Student: How does an antibody grip a surface where charged side chains lie among greasy ones, when burying a charge without a partner is costly? That is the problem posed by the helices and loops of this VRR-NUC domain-containing protein from an unclassified Rathayibacter.

The target is: MAAIQQVPNLTVAEYNLLRAKQTTEAGLQREVIARAELRRWMSYHTHDSRRSNPGYPDLHLVHPGAGLSLFLELKTHTGRVRPEQRTWIDALRATGHRAYLVRPLDLFEGTVDHLLDPRNAATWPGETA

The starting antibody Fv is: VH: QVQLQQSGAELVKPGASVKLSCKASGYTITRYLMHWVKQRPGQGLEWIGEIDPSLGFINYNQIFEGKATLTVDKSSTTAYLQLSSLTSEDSAVYYCARLLYGYYAMDYWGQGTSVTVSS VL: DIVMTQSPSSLTVTAGEKVTMTCKSSQSLLSSSTGKNYLTWYQQIPGQPPKLLIYWASTRESGVPDRFTGSGSGTDFTLTISSVQAEDLAVYYCQNNAYIQFTFGVGTKLELK

Co-folded model of the target and the binder:
């Protein structure tokens, strides 16, 4: 169990930031996959990036019932986006695919669950379709 | 169907401990924080604390630190509230409630567990 | 800690009347990062657990009748029932969800004559 030192009068936003800083990429991946699979998404993830083309997204999610596909690149709170990762995300978007960068704050603030809900629009909150 | 099924009523002695359970089903348990709320007879609601069943983060109301212990067993999808060193002030109904990430509202509540502390 | 002050402590009204109750927070519940007011209203019918009515100060939960209206921002919030029904007899609680000490108000009890 991870422990955060409690500080009186923290806003929820400040507390979520503390949780985000303590969230590993492996933890984020596990939780995103679990939430996707409970909503009937099929998932594929890269087991060893050394055996894949550099920068290919960590997760590919497919929702057959809703006809949706989604590529997610996962980063820790401070993790750097490498140029090859940007290239892949841009290329996937340019070819009509939904591809997004996901950080732990997106988990704690509900953005991931919004995106994984097959009843929602196919765009990231605030993006134009 | 979303369900938060809480354990049955407890009659306990002063000084003892009790462990209350809240079994979650019908939803993605890791999407929600689990909260615990106390309500003394004829009184209002008092927040005890929260636990993140996904990543294990715990936050207590300061007045319940040392009194309450929150745990979760993800494999059985069951949350627990342990109360220690019981006194008559601990006699209350205890609710579990899920709080939705991003919206921060307790959108579903268990039926409550009554704890009576008497000698 | 955030203090939530509800008034009045109780109301007695006739069915069909408009009811207004207030909730005041000692600190602003408006989040600068999201632009939302994290103020929640619950209804508790005697013998039942609380039920979510309104979140983000003014958004009704699914299944809540549109006679229930939440309003306000910052520190001052109002719950209005436009035409009280017998089934609305309950205690209404507000809750701070902007700060991690998720404090409740003491409640407003609604009764019919």
């Amino acid at each position: 169990m991870a422990a955060i030192q409690q500080v009186p009068n923290l806003t929820v936003a400040e507390y979520n930031l503390l949780r985000a800083k303590q969230t590993t990429e492996a933890g984020l991946q596990r939780e995103v996959i679990a939430r996707a699979e409970l909503r009937r998404w099929m998932s594929y993830h890269t087991h060893d990036s050394r055996r894949s083309n550099p920068g290919y997204p960590d997760l590919h999610l497919v929702h057959p019932g809703a006809g949706l596909s989604l590529f997610l690149e996962l980063k820790t709170h401070t993790g750097r986006v490498r140029p090859e990762q940007r290239t892949w995300i841009d290329a996937l978007r340019a070819t009509g695919h939904r591809a997004y960068l996901v950080r732990p704050l997106d988990l704690f603030e509900g953005t991931v669950d919004h995106l994984l809900d097959p009843r929602n629009a196919a765009t990231w909150p605030g993006e134009t379709a | 169907q979303v369900q938060l099924q809480q354990s049955g009523a407890e009659l306990v002695k002063p000084g003892a401990s009790v462990k209350l359970s809240c079994k979650a089903s019908g939803y993605t348990i890791t999407r929600y924080l689990m909260h615990w709320v106390k309500q003394r007879p004829g009184q209002g609601l008092e927040w005890i604390g929260e636990i993140d069943p996904s990543l294990g983060f715990i936050n207590y109301n300061q007045i319940f630190e040392g009194k309450a212990t929150l745990t979760v067993d993800k494999s059985s999808t069951t949350a627990y509230l342990q109360l220690s060193s019981l006194t008559s002030e601990d006699s209350a109904v205890y609710y579990c409630a899920r709080l939705l990430y991003g919206y921060y509202a307790m959108d579903y509540w268990g039926q409550g567990t009554s704890v009576t502390v008497s000698s | 800690d955030i203090v939530m002050t509800q008034s009045p402590s109780s109301l007695t009204v006739t069915a069909g009347e408009k009811v207004t109750m207030t909730c005041k927070s000692s600190q602003s519940l408006l989040s600068s990062s999201t632009g939302k007011n994290y103020l929640t209203w619950y209804q508790q019918i005697p013998g039942q657990p609380p039920k979510l009515l309104i979140y983000w100060a003014s958004t009704r939960e699914s299944g809540v009748p549109d006679r229930f209206t939440g309003s306000g921002s910052g520190t001052d919030f109002t719950l209005t029932i436009s035409s009280v029904q017998a089934e609305d007899l309950a205690v209404y609680y507000c809750q701070n969800n902007a700060y991690i000490q998720f404090t409740f108000g003491v409640g407003t009890k609604l009764e019919l004559k």

Tutor: All structures and binding outcomes here are computed, and none is measured in an assay. H: and L: mark the binder's heavy and light chains, each numbered sequentially; unprefixed residues are the target's. Each mutant is compared with the parent, the best design so far.

Student: Does H:L55S with H:G102R raise binding?

Tutor: It doesn't; it lowers predicted binding, so the parent stays. CDR-H2 loses a greasy side chain and CDR-H3 gains a bulky, charged one. Neither the starting design nor this mutant docks convincingly, so contacts cannot explain the drop.

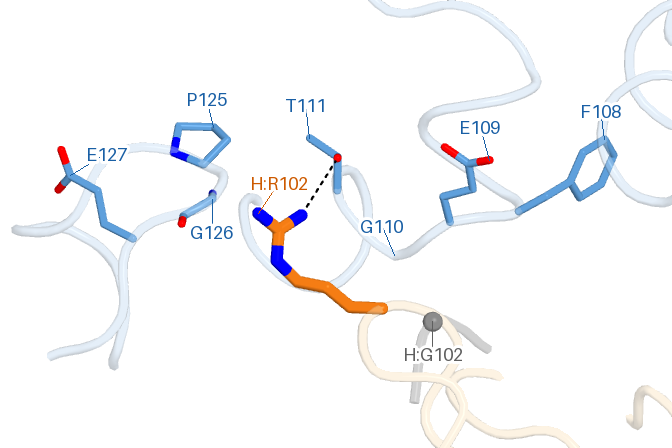
H:G102R near target Phe108, Glu109 and Gly110, with old side chains gray, new ones orange and target residues blue. Throughout, dashed lines are the polar contacts of just the one model drawn; the text counts only contacts that most of the models share.

Student: Is H:L100I with L:A98L harmful or helpful to the complex?

Tutor: Helpful, by prediction, and this becomes the parent. A credible pose appears, with L:Leu98 in CDR-L3 lying against Thr11 and making a backbone hydrogen bond with Val12. The longer side chain may steady that pairing. H:Ile100 in CDR-H3 makes no lasting contact, though it could share the credit indirectly.

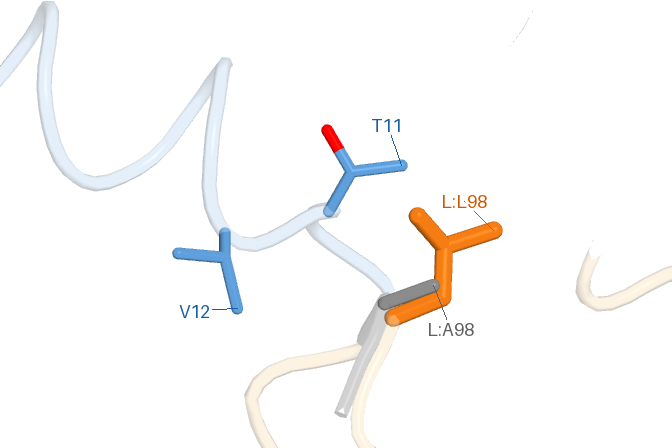
L:A98L beside target Thr11 and Val12.

Student: What happens to affinity when H:Y32N and H:D52F are introduced?

Tutor: Predicted affinity rises, and both are kept. In CDR-H2, H:Asp52 gives up a salt bridge with Arg19, and the new ring rests on Glu31 and Phe108. H:Glu50 takes over the bridge, so the binder apparently gains nonpolar contact while still satisfying the arginine. CDR-H3 also picks up Glu109 and Gly110, while CDR-H1 loses contacts with Arg35 and Asp113. Neither residue at H:32 engages the target steadily here.

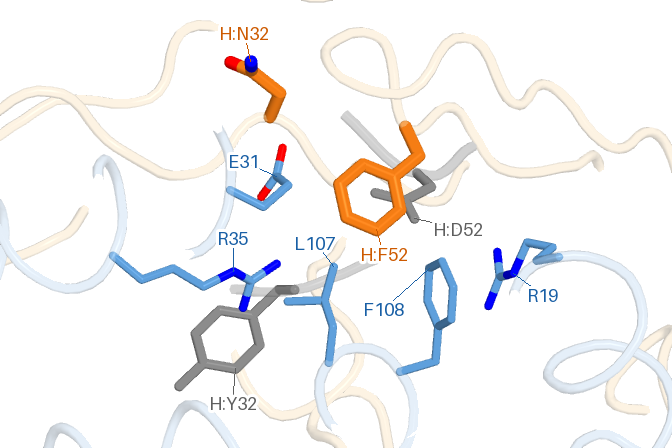
H:D52F and H:Y32N with target Arg19, Glu31, Arg35 and Phe108.

Student: Does the mutant with L:L98P and L:I100V bind more tightly or more loosely than the parent?

Tutor: Far more loosely in the model, which no longer finds a reliable pose. In the parent, these CDR-L3 residues form backbone hydrogen bonds with Val12 and Leu10, and L:Ile100 nestles against Leu10, Val12 and Tyr15. Proline has no amide hydrogen and restricts the backbone, while valine has less reach, so either could undo the pairing. Both are dropped.

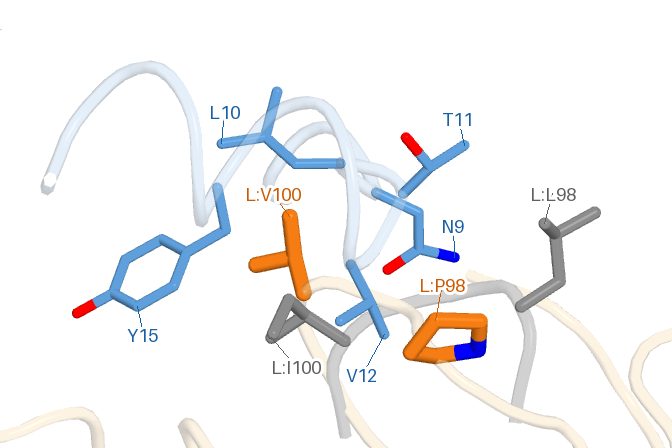
L:L98P and L:I100V, laid onto the parent's pose, near target Leu10, Val12 and Tyr15.

Student: Evaluate H:T30V with L:L98N: better binder, worse binder, or equivalent?

Tutor: A worse binder, as predicted, and the parent stands. L:Asn98 keeps the backbone bond to Val12 but loses leucine's packing on Thr11, hinting that the side chain matters too. However, H:Val30 in CDR-H1 now grazes Glu31, H:Tyr104 changes hydrogen-bond partners and H:Tyr101 leaves Gly110, so the cause is uncertain.

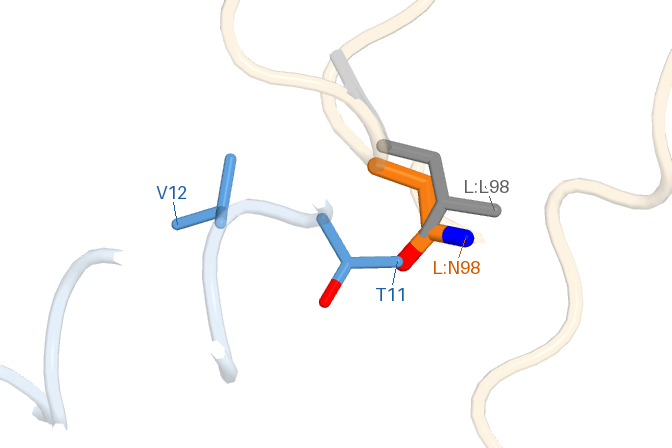
L:L98N next to target Thr11 and Val12.

Student: Does H:Y27H raise binding?

Tutor: It does in the prediction, and it joins the parent. The tyrosine in CDR-H1 has no stable contact, whereas histidine brushes Leu38, Arg39 and Arg40. A smaller polar ring may fit this end of the helix better, although such light contacts are a thin explanation.

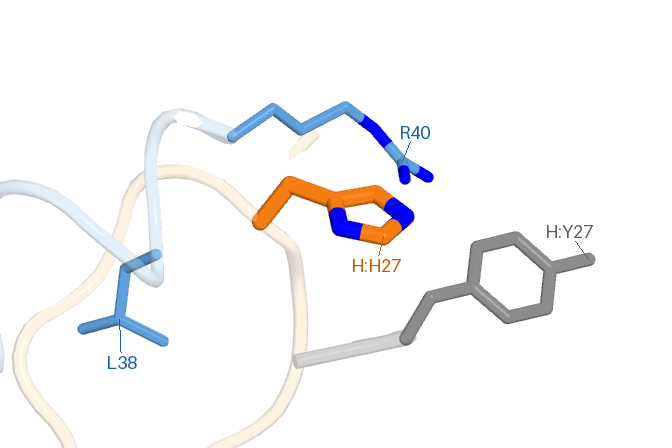
H:Y27H near target Leu38 and Arg40, with the old binder laid onto the new pose.

Student: Is H:I29L with H:L33P harmful or helpful?

Tutor: Helpful, the model says, and both carry forward. Position H:29 loses a faint touch on Leu38, and H:33 gains one on Arg19. That hardly explains the gain. Proline's rigidity or leucine's different branching might settle CDR-H1 into a useful shape.

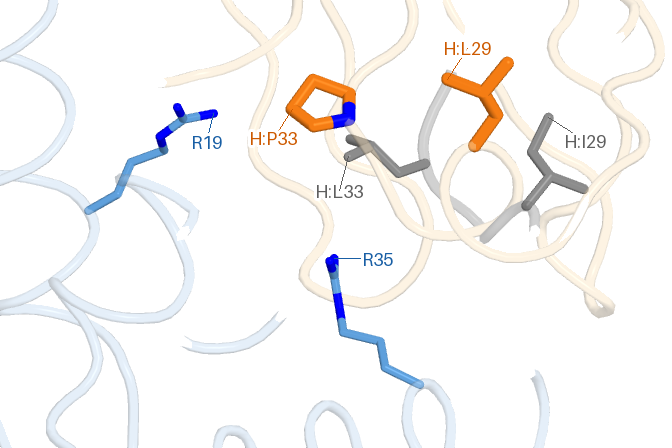
H:I29L and H:L33P with target Arg19 and Arg35.

Student: What happens to affinity with H:T30I and H:L55V?

Tutor: Computed affinity falls, so neither is kept. H:Ile30 sits more fully on Leu38 than threonine does. But H:Leu55 spans Gly27, Glu31 and Phe108, and the shorter valine reaches only Glu31. Losing that cover plausibly outweighs the added contact.

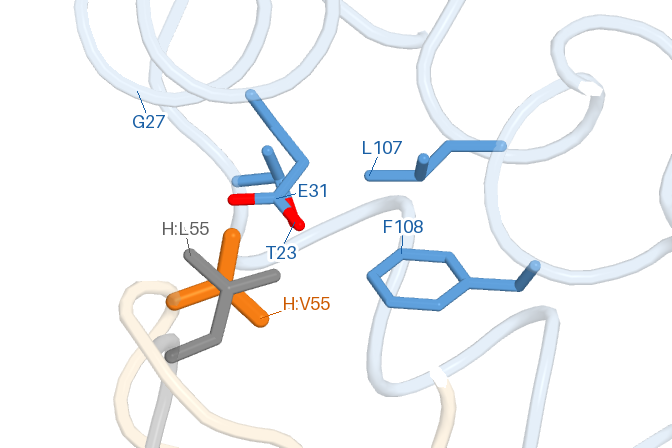
H:L55V among target Gly27, Glu31 and Phe108.

Student: With H:Y101N and L:S33Y, is binding tighter or looser?

Tutor: Neither; it is expected to bind about as well, and the parent stays. H:Tyr101 in CDR-H3 lies across Phe108, Glu109 and Gly110, and asparagine gives all that up. L:33 in CDR-L1 has no steady contact either way. Unless the two mutations offset each other, that packing contributes little.

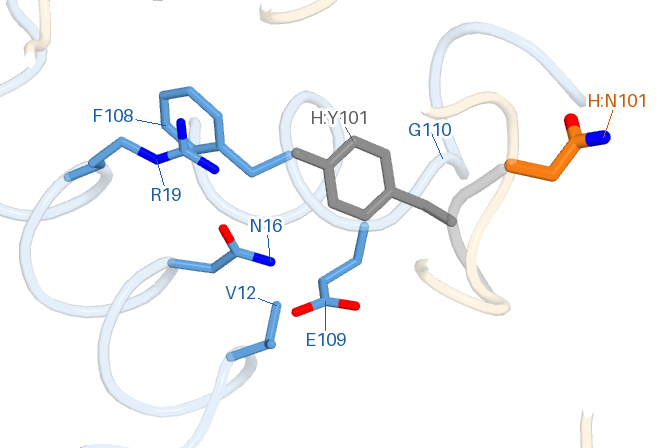
H:Y101N near target Phe108, Glu109 and Gly110.

Student: Evaluate H:L55A with H:G56A: better, worse, or equivalent?

Tutor: Worse, by prediction, and both are discarded. H:Ala55 loses all of leucine's contacts, and the pose shifts. H:Ala56, unlike the glycine, meets the target, touching Met1 and pairing backbones with Ile4. H:Phe52 and H:Phe57 move onto Tyr15, but the H:Glu50 bridge to Arg19 breaks, and CDR-H1 loses contacts with Leu38 and Arg39. The new contacts seem a poor exchange.

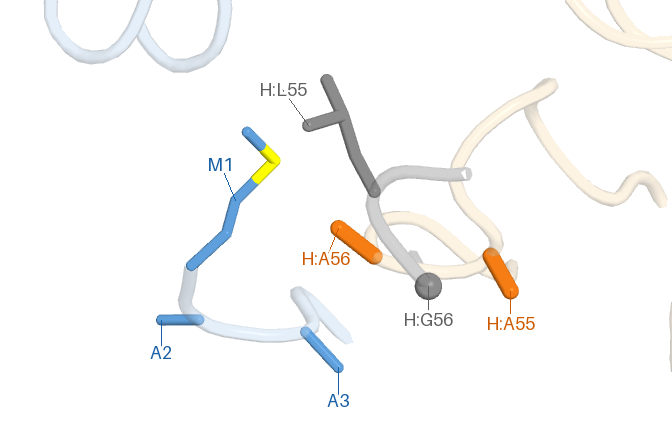
H:L55A and H:G56A near target Met1, Ala2 and Ala3, with the old binder laid onto the new pose.

Student: Does H:L55I with H:F57I raise binding?

Tutor: It doesn't; predicted binding drops sharply, no trustworthy pose remains, and the parent is retained. H:Leu55 and H:Phe57 both press on Phe108, and the ring also covers Arg19 and Gln22. Isoleucine is greasy too, but it branches next to the backbone and has no flat face. Shape probably matters here, at one position or both.

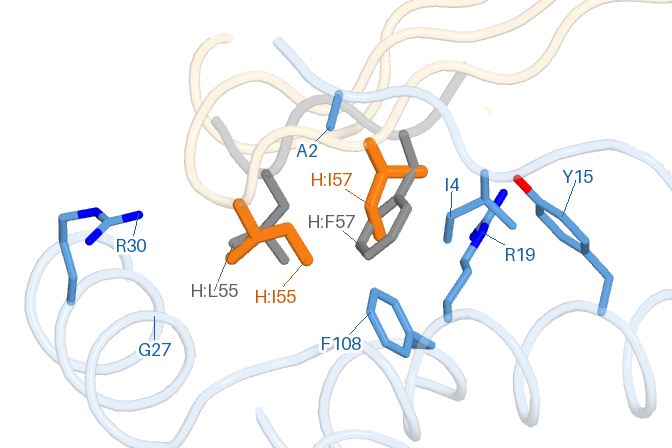
H:F57I and H:L55I with target Tyr15, Arg19, Gly27 and Phe108.

Student: Is H:R31W with H:F57M harmful or helpful?

Tutor: Very harmful in the model, so the parent stays. H:Arg31 in CDR-H1 forms a salt bridge with Glu31 and lies along Ala34, Arg35 and Leu38, with a backbone hydrogen bond to Arg35 despite their like charges. Tryptophan cannot make the bridge and sits by Thr23, Gly27 and Glu31 in a shifted pose. H:Met57 leaves Gln22 and Phe108, lying on Tyr15, Leu18 and Arg19, and H:Ser54 loses its hydrogen bond to Glu31. Stripping that acid of two polar partners may be costly, but so may losing the phenyl ring.

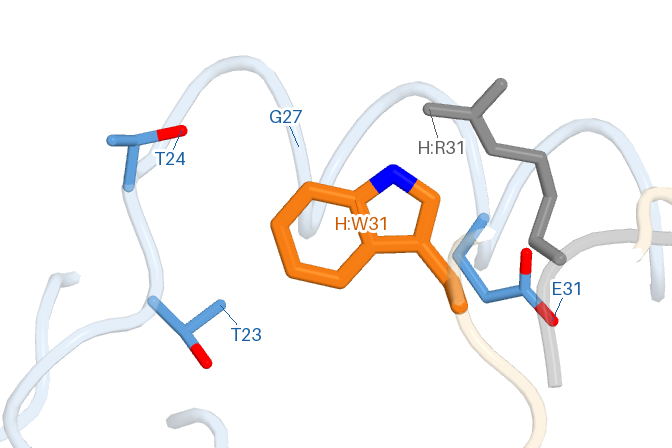
H:R31W by target Thr23, Gly27 and Glu31, with the old binder laid onto the new pose.

Student: What happens to affinity with H:E50S and L:Y99D?

Tutor: Predicted affinity falls steeply, with no dependable pose, and neither is kept. Serine removes the charge that pairs CDR-H2 with Arg19. Aspartate puts a small, charged group where the L:Tyr99 ring in CDR-L3 rests on Asn9 and Thr11. Either loss could be responsible.

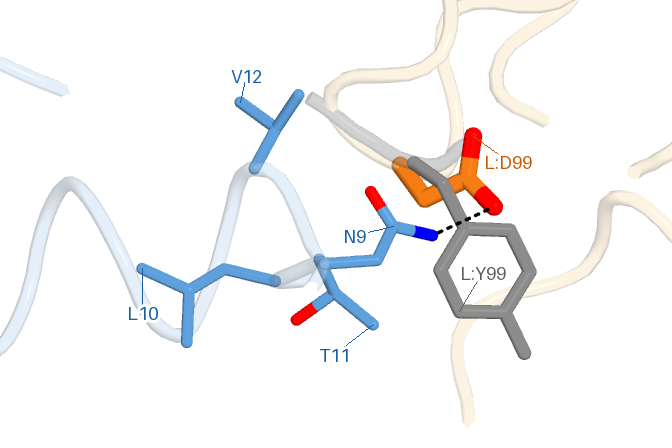
L:Y99D beside target Asn9, Leu10, Thr11 and Val12.

Student: Do H:Y104L and L:L98W make binding tighter or looser?

Tutor: Much looser, as modelled, so the parent stands. H:Tyr104 in CDR-H3 contacts Val12 and hydrogen-bonds to Glu109; leucine, lacking the hydroxyl, keeps only Val12. L:Trp98 retains the backbone bond and spreads over Thr11, Val12 and Ala13. Yet the pose shifts, and although H:Glu50 gains Tyr15, CDR-H1 loses packing on Leu38 and Arg39. The lost hydroxyl or the added bulk may dislodge the binder.

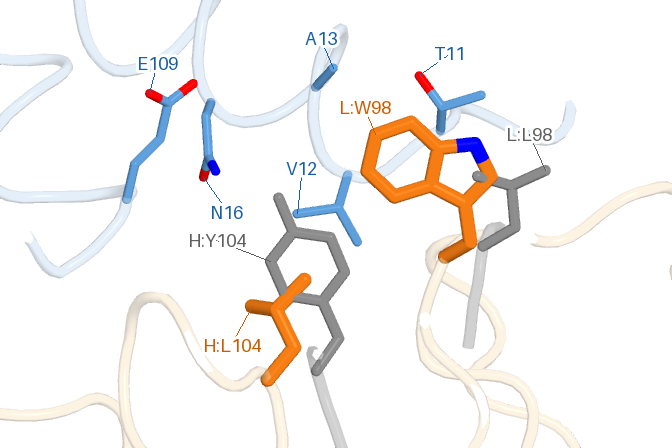
L:L98W and H:Y104L with target Thr11, Val12, Ala13 and Glu109.

Student: Evaluate L:S33Y alone: better, worse, or equivalent?

Tutor: Equivalent in the prediction, and it is not adopted. Neither serine nor tyrosine holds a contact with the target. This suggests that it was not masking a large cost of H:Y101N earlier.

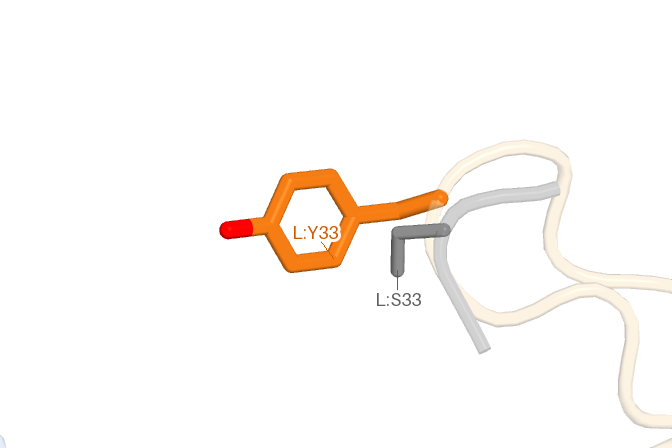
L:S33Y, with no target residue close enough to be drawn.

Student: Which design comes out best overall?

Tutor: The one carrying H:Y27H, H:I29L, H:Y32N, H:L33P, H:D52F, H:L100I and L:A98L. It is predicted to bind far better than the start, with moderate confidence in its interface.

Its sequence is: VH: QVQLQQSGAELVKPGASVKLSCKASGHTLTRNPMHWVKQRPGQGLEWIGEIFPSLGFINYNQIFEGKATLTVDKSSTTAYLQLSSLTSEDSAVYYCARLIYGYYAMDYWGQGTSVTVSS VL: DIVMTQSPSSLTVTAGEKVTMTCKSSQSLLSSSTGKNYLTWYQQIPGQPPKLLIYWASTRESGVPDRFTGSGSGTDFTLTISSVQAEDLAVYYCQNNLYIQFTFGVGTKLELK

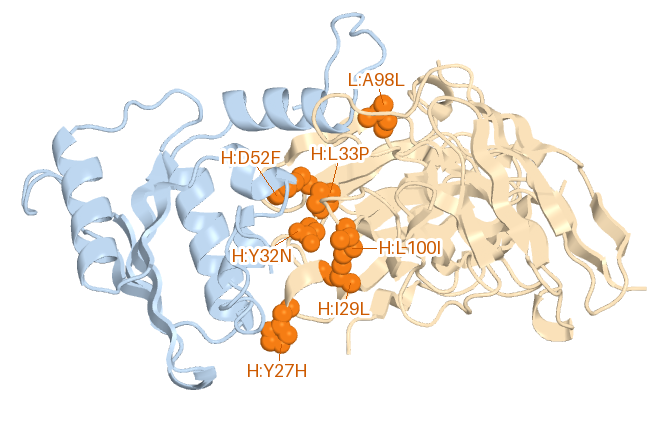
The final complex, with the target pale blue, the binder pale orange and side chains that differ from the start as orange spheres.

Student: So what does this target want from a binder?

Tutor: The predictions favor a nonpolar CDR-H2 cluster around Phe108, with aromatic rings at H:52 and H:57 and leucine at H:55. They favor partners for the surrounding charges: H:Glu50 for Arg19, H:Arg31 and H:Ser54 for Glu31, and the H:Tyr104 hydroxyl for Glu109. At one edge, CDR-L3 pairs backbones with Leu10 and Val12, supported by L:Leu98, L:Tyr99 and L:Ile100. At the other, H:His27 packs on Leu38 and Arg39, and in this final model it and H:Asn32 hydrogen-bond to Leu38's backbone and to Arg35, respectively.

H:101 and L:33 appear tolerant. The predictions argue against shortening or reshaping H:Leu55, replacing the H:Phe57 ring, removing the charge partners, or putting proline, asparagine or tryptophan at L:98. Those warnings all rest on paired mutations, so each is an inference about its position.